The target was a MarR family transcriptional regulator from Actinomycetes, possibly just one domain of the protein. Its site combined helix, strand and loop, and was approached by a helical minibinder of 92 residues.

Target sequence: MLPRITPDERTLVAAADARLVDVLTSAQRILSRDLAERLGEEAVSVEQWRVLRTLANAAGTSMSELAEQVQIPAPSLTRLVDLLVDRAQVYRRQSARDGRRIDVHLSESGRELLPRLEAIAEAHERNVVRLLGGEAVAAMLDSLEQIAPPALPRDSPVHN

Starting binder: GEEEVIEAVEEFYRRFSGDPALSHLLKPLLKLMRKAEAAGKISEDQEEQAKQQAEAIERQAERLPPPAREELVRFLKYPVGEFIERMAERRR

Predicted structure:
């Protein structure tokens, strides 16, 4: 017996409420929307925050490395980085290790902004922990990281 | 001198305080110039940041009426550009 959907009405969402991927999709959208609203107080998107955070942990990052770490398609990332340059939050420079490589760097203005964004993200994380319980969140993170290791380790400066 | 260029950037910042896109760019540029003046030089990273910030201001200035656009662009190209070059030469 199928609990909710008959065989003839089966769709891409036939087992949505029962499947992990569908619950994760819904949870991600809800959490991301809430975080986006809070970051909006600084006029920063979630994707912009992820880029700024990623750049803070490196002495320069190529566009391909950045795209991989923030999981944003290259065309969208190019437009996003151009916007951040136009806001004086990042800049491009030749790599010190390879003069032909162009890296993206966090500007001094971006470094001044990032702690405020991190405080917002930390407060958002505390609210999630308050809702679900600290042990449950920790166990969930440990389990999910086996599938999708984080681009930034949890003990990095921006995660602590 | 150098202080006069910084004071002029400060005046532009105040003049465009009602334009968030321009003020958000002029403020960091002003801070870099003040740091460079206090240090007597500008680092390679700061020089590149200042150049790209000036370019971003030029792009945002395209939204301004022509007299204001021309004034701001000329100011960034000559007094500010010369300030940055002079501070970069002192690094050597």
């Amino acid at each position: 017996m199928l609990p909710r959907i008959t065989p003839d009405e089966r769709t891409l969402v036939a087992a949505a409420d029962a499947r992990l991927v569908d619950v994760l999709t819904s949870a991600q959208r809800i959490l991301s929307r809430d975080l986006a609203e809070r970051l909006g107080e600084e006029a920063v998107s979630v994707e912009q925050w992820r880029v700024l955070r990623t750049l803070a942990n490196a002495a320069g990052t190529s566009m391909s490395e950045l795209a991989e770490q923030v999981q944003i398609p290259a065309p969208s990332l190019t437009r996003l980085v151009d916007l951040l340059v136009d806001r004086a939050q990042v800049y491009r420079r030749q790599s010190a290790r390879d003069g032909r490589r162009i890296d993206v760097h966090l500007s001094e203005s971006g470094r001044e902004l990032l702690p405020r964004l991190e405080a917002i993200a930390e407060a958002h994380e505390r609210n999630v922990v308050r809702l679900l319980g600290g042990e449950a969140v920790a166990a969930m993170l440990d389990s999910l990281e086996q599938i999708a290791p984080p681009a930034l380790p949890r003990d990095s400066p921006v995660h602590n | 001198g150098e202080e006069e260029v910084i004071e002029a950037v400060e005046e532009f910042y105040r003049r465009f305080s009602g334009d968030p896109a321009l003020s958000h760019l002029l403020k960091p540029l002003l801070k870099l110039m003040r740091k460079a003046e206090a240090a007597g030089k500008i680092s390679e990273d700061q020089e590149e940041q200042a150049k790209q910030q000036a370019e971003a201001i030029e792009r945002q200035a395209e939204r301004l009426p022509p007299p204001a656009r021309e004034e701001l662009v000329r100011f960034l190209k000559y007094p500010v550009g010369e300030f940055i070059e002079r501070m970069a030469e002192r690094r050597r």

On the target, the site included a stretch from V85 to Q89, strand residues Y91, R92 and R93, and a patch comprising S107, E108, S109 and E112. Binder helices 2 and 3 faced this surface. All structures and binding outcomes here came from a model, and none was measured. Edits always refer to the binder, and each mutant was compared with the working design, the best one up to that point.

## Mutant 1: P28I

P28, in binder helix 2, rested against target A88 and S109. With isoleucine there, predicted binding was weaker. The model found no reliable placement for the mutant, so its contacts offered no explanation. The starting binder remained the working design.

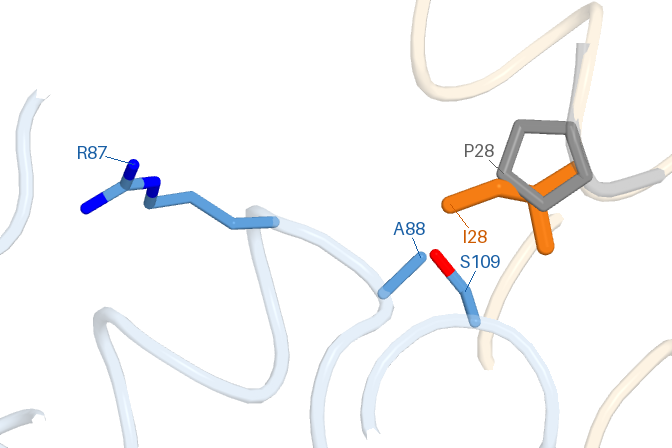
P28I overlaid on the earlier pose near target R87, A88 and S109, with the old side chain gray, the new one orange and target residues blue. In every panel, a dashed line is a polar contact in that particular model; the discussion ignores those that don't recur across predictions.

## Mutant 2: P28I+Q60R+G81P

The same edit at P28 came with changes to Q60 in helix 3 and G81 in helix 4, neither of which touched the target consistently. This mutant scored below the working design and was dropped. Its pose was uncertain, and the added edits could not be judged separately.

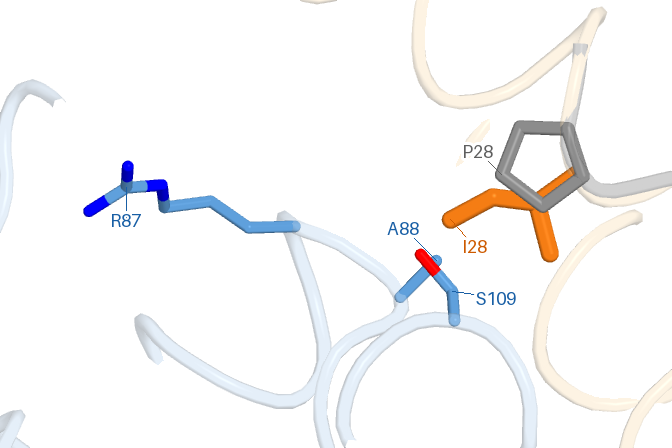
P28I overlaid on the earlier pose beside target R87, A88 and S109.

## Mutant 3: E70A

E70, in helix 4, had no lasting contact with the target. Computed binding went down with alanine, and the edit was discarded. No dependable pose emerged, and no direct contact accounted for the decline.

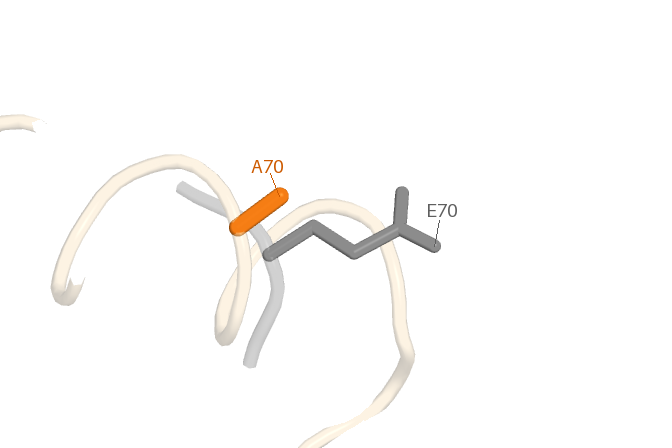
E70A, with no target residue near enough to draw.

## Mutant 4: H24Q+E48I+Q53A

H24 in helix 2 grazed target R87. In helix 3, E48 lay against target Y91 and R93, and Q53 against target A88. Predicted binding was stronger, and the mutant became the working design.

Q24 brushed target R87 and Q89, I48 kept both of its predecessor's partners, and A53 had no steady contact. Binder E44 gained packing on target R93, while binder D45 gained packing and a hydrogen bond with target Y91. Binder P28 and L32 lost their packing on target A88 and E108, respectively. Isoleucine plausibly suited the tyrosine ring and the arginine's hydrocarbon stem, but this mutant could not apportion credit.

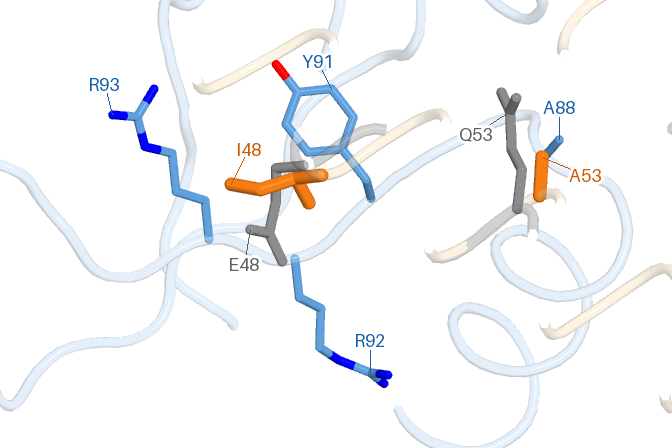
E48I and Q53A beside target A88, Y91, R92 and R93.

## Mutant 5: D45E+Q49N+Q52E

All three helix 3 residues touched target Y91. D45 also formed a salt bridge with target R93, Q49 met target S107 and hydrogen-bonded to the backbone of target E108, and Q52 hydrogen-bonded to that of target R92. The mutant was far inferior by the score and was rejected. No trustworthy pose remained. Changing side-chain reach or replacing an amide with an acid may have disrupted these bonds, though no edit could be singled out.

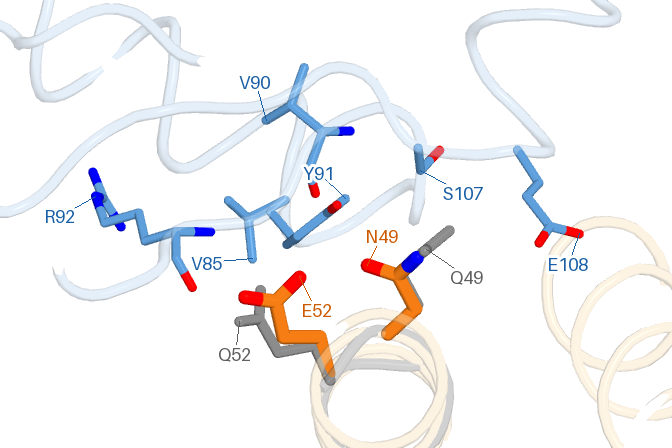
Q49N and Q52E overlaid on the earlier pose near target Y91, R92, S107 and E108.

## Mutant 6: R59L

R59, farther along helix 3, formed a salt bridge with target D86. Leucine was expected to reduce affinity sharply and was not kept. The binder could no longer be placed with confidence. A shorter, uncharged side chain cannot pair with aspartate, so this bridge was probably an important anchor.

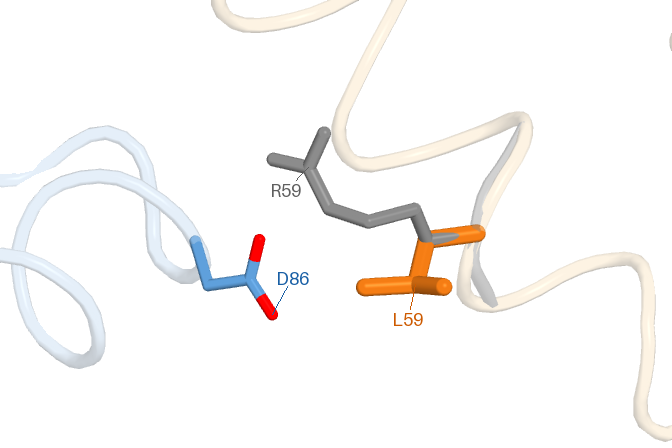
R59L overlaid on the earlier pose beside target D86.

## Mutant 7: Q46R

Q46, in helix 3, made a hydrogen bond to target E108. Computed binding went up with arginine, which joined the working design. R46 both lay against that glutamate and formed a salt bridge with it. Charge pairing likely outweighed the losses at binder D45, which gave up its hydrogen bond to target Y91 and its packing on target R93.

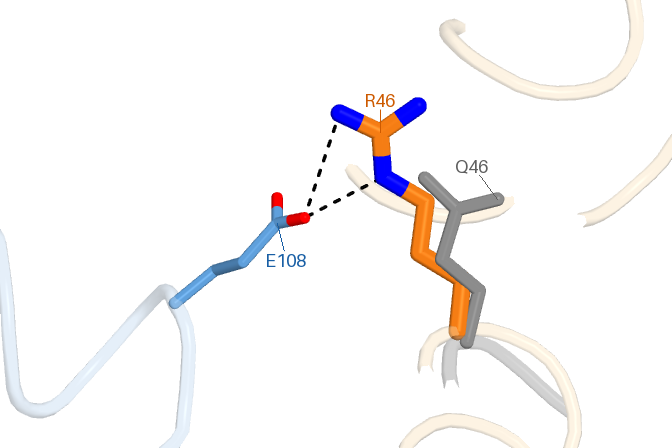
Q46R beside target E108.

## Mutant 8: K31H+K35Y+E44Q

Each original residue made a salt bridge: K31 and K35 in helix 2 with target E112 and E108, respectively, and E44 in helix 3 with target R93. Predicted binding was much weaker, and the edits were abandoned. The model settled on no convincing pose. Removing several complementary charges at once was the likely cause, with their individual shares unresolved.

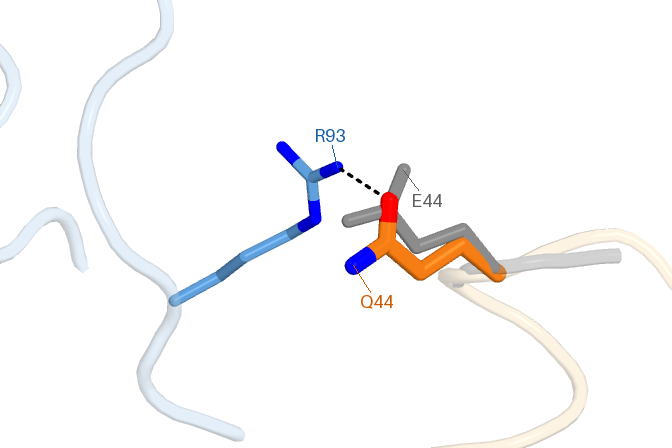
E44Q beside target R93.

## Mutant 9: Q24M+P28A+D45Q

Q24 only skimmed target R87, P28 touched target S109, and D45 lay against target Y91 while pairing with target R93. The combination scored far below the working design and was set aside. Its placement was unreliable. Neutralizing D45 may have cost a useful salt bridge, but either helix 2 edit could also have contributed.

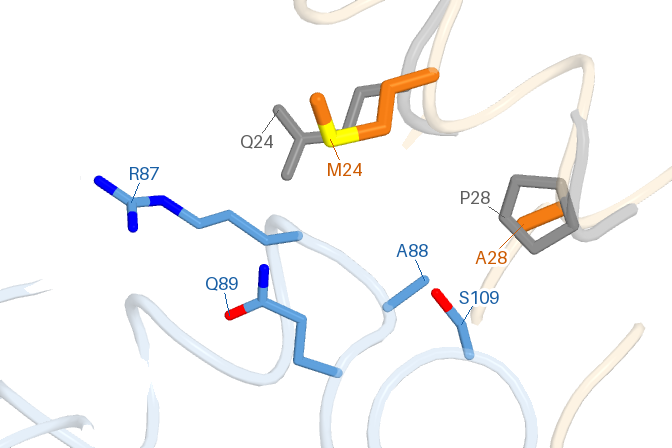
P28A and Q24M overlaid on the earlier pose near target R87, A88, Q89 and S109.

## Mutant 10: Q52K

Q52 rested on target Y91 and hydrogen-bonded to the backbone of target R92. With lysine, computed binding fell steeply, so glutamine stayed. There was no credible pose to inspect. An amide can both donate and accept hydrogen bonds, whereas lysine only donates, and its charge may have been unwelcome near target R92 and R93.

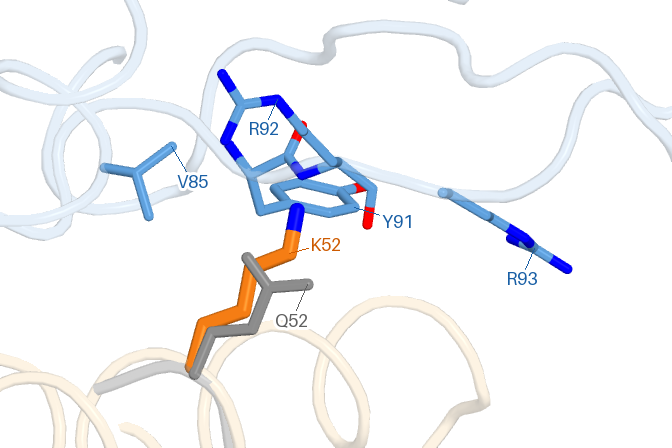
Q52K overlaid on the earlier pose near target V85, Y91, R92 and R93.

## Mutant 11: A36V

A36, in helix 2, had no regular partner on the target. The valine mutant was inferior by the score and was passed over. V36 likewise made no steady contact, while binder D45 regained its hydrogen bond to target Y91 and binder E44 lost packing on target R93. These shifts did not clearly explain the result, though valine's lower helix propensity may have mattered.

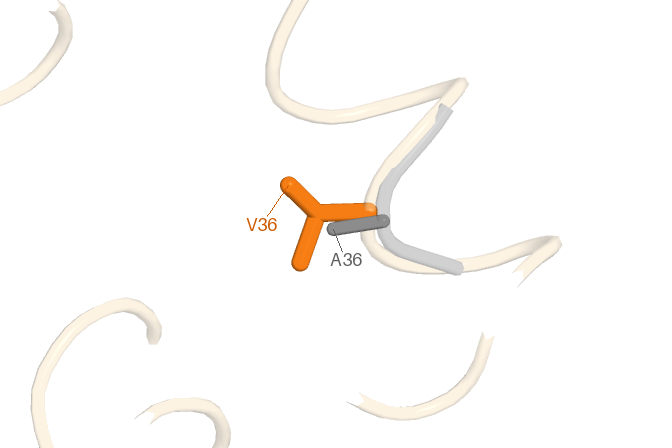
A36V, with no target residue close enough to show.

## Mutant 12: L25D

L25, in helix 2, nestled against target R87 and A88. Predicted binding was far weaker with aspartate, and leucine was retained. No pose could be trusted. Despite the neighboring target arginine, this spot probably needed nonpolar bulk, and target D86 may have repelled the new charge.

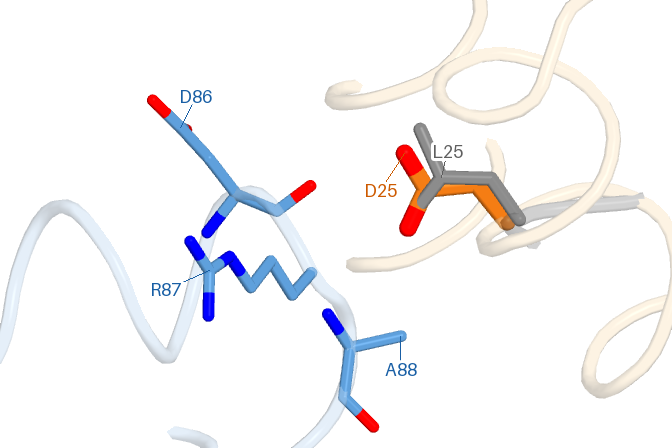
L25D overlaid on the earlier pose near target D86, R87 and A88.

## Mutant 13: I48E

I48 lay across target Y91 and R93, and this edit restored the starting glutamate. The reversal was expected to reduce affinity and was not adopted. E48 touched only target Y91, and binder E44 also lost its packing on target R93. This isolated a benefit of isoleucine, suggesting that nonpolar contact was worth more here than another acid near the arginine.

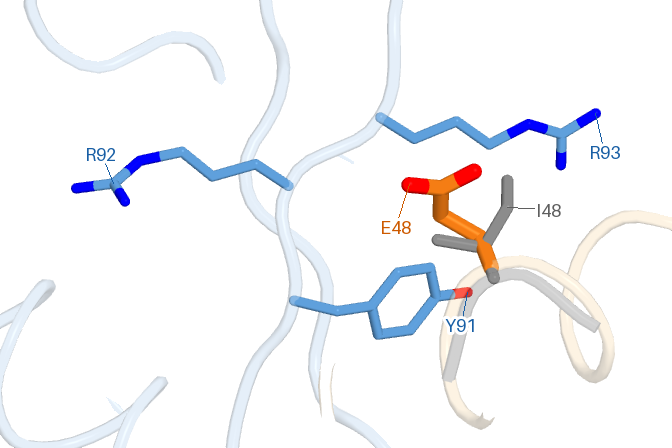
I48E beside target Y91, R92 and R93.

## Mutant 14: K35S

K35 reached from helix 2 to form a salt bridge with target E108. Serine scored below lysine, leaving the working design unchanged. S35 had no persistent target contact, presumably because it lacked both the reach and the charge.

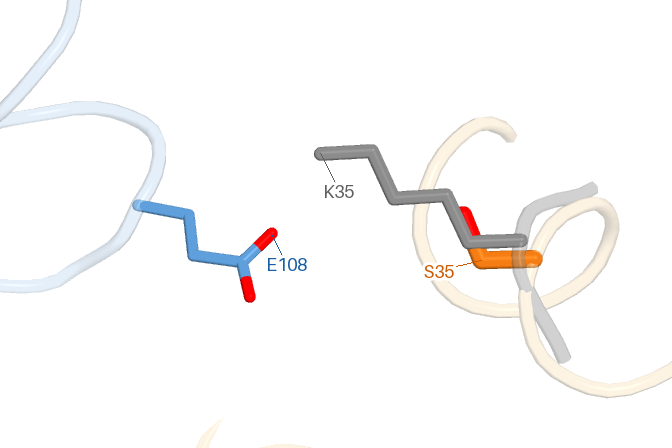
K35S beside target E108.

## Mutant 15: K35L

The same lysine, paired with target E108, was changed to leucine. Computed binding went down, and lysine again stayed. L35 made no stable contact, although binder K31 gained packing on target E112. Together with the serine result, this suggested that bulk could not substitute for a long, positively charged side chain.

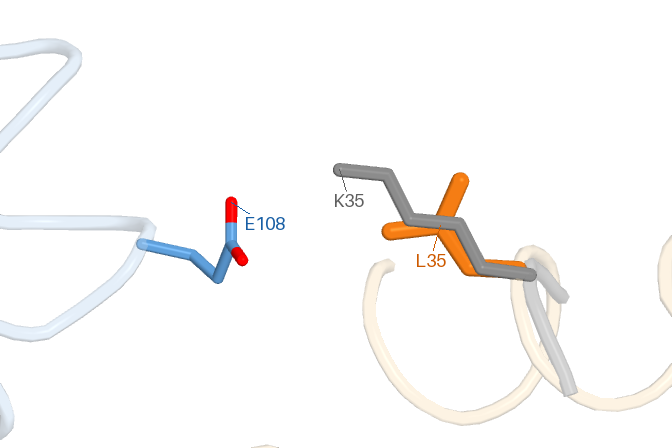
K35L beside target E108.

## Mutant 16: P28I

P28, which by now touched only target S109, was again replaced with isoleucine. Predicted binding was stronger, and the edit entered the working design. I28 packed against both target A88 and S109, while binder L25 lost contact with target A88.

The same edit had lowered predicted binding in the starting binder, so its value depended on context. The intervening H24Q+E48I+Q53A and Q46R may have made room for it or steadied the pose, but which mattered was not established.

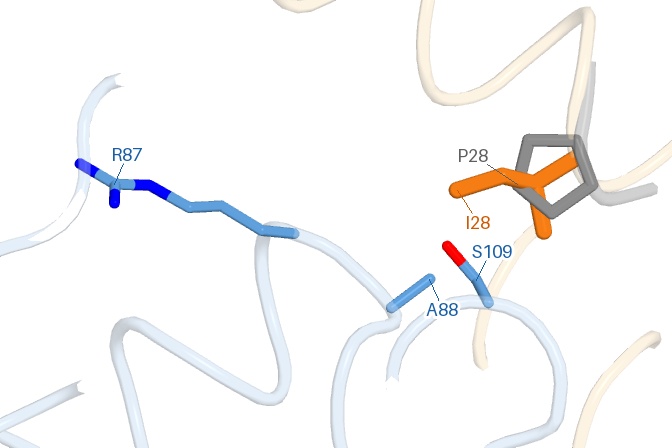
P28I beside target R87, A88 and S109.

## Mutant 17: L30A+K41P+Y78G

L30 in helix 2, K41 in a loop and Y78 in helix 4 all lacked sustained target contacts. Computed binding was essentially unchanged, and the working design stood. The replacements made no steady contacts either. Binder K35 gained a salt bridge with target E112, and binder R46 lost packing on target E108, changes that may have offset each other.

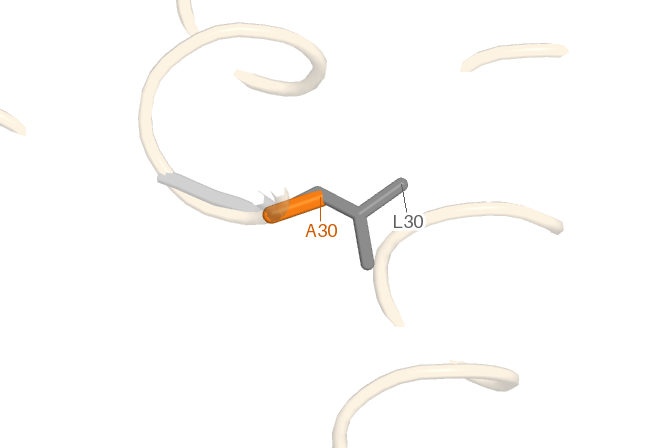
L30A, with no target residue within drawing range.

## What the predictions favored

The best design carried H24Q+P28I+Q46R+E48I+Q53A. It scored far above the starting binder, and its interface was modelled with confidence.

Final binder: GEEEVIEAVEEFYRRFSGDPALSQLLKILLKLMRKAEAAGKISEDREIQAKQAAEAIERQAERLPPPAREELVRFLKYPVGEFIERMAERRR

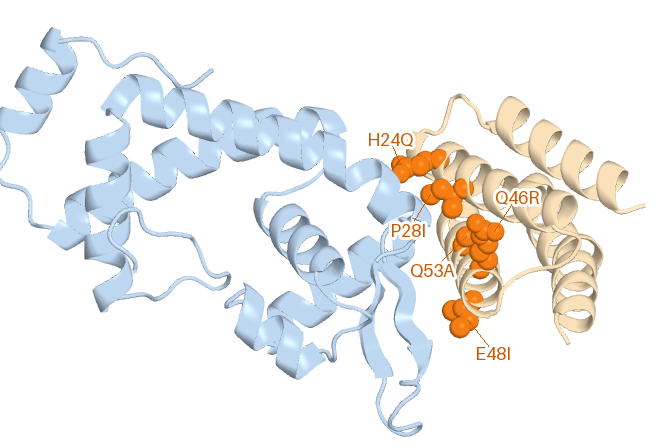
The whole final complex, with the target pale blue, the binder pale orange and side chains that differ from the start as orange spheres.

The predictions favored long, positive side chains opposite the target's acids: binder R59 at target D86, and binder K35 and R46 at target E108. Binder K31 paired with target E112, and binder E44 and D45 with target R93, although these were edited only in combinations.

Nonpolar side chains were preferred at binder L25, against target R87, and binder I48, across target Y91 and R93. Binder I28 suited target A88 and S109 only once other edits were in place. Binder Q49 and Q52 supplied amides that lay against target Y91 and bonded to the target backbone, with the clearer evidence for Q52.

The predictions argued against uncharged replacements at binder positions 35 and 59, acids at 25 and 48, and lysine at 52. They also cautioned against treating positions outside the interface as free to change, since both A36V and E70A lowered computed binding.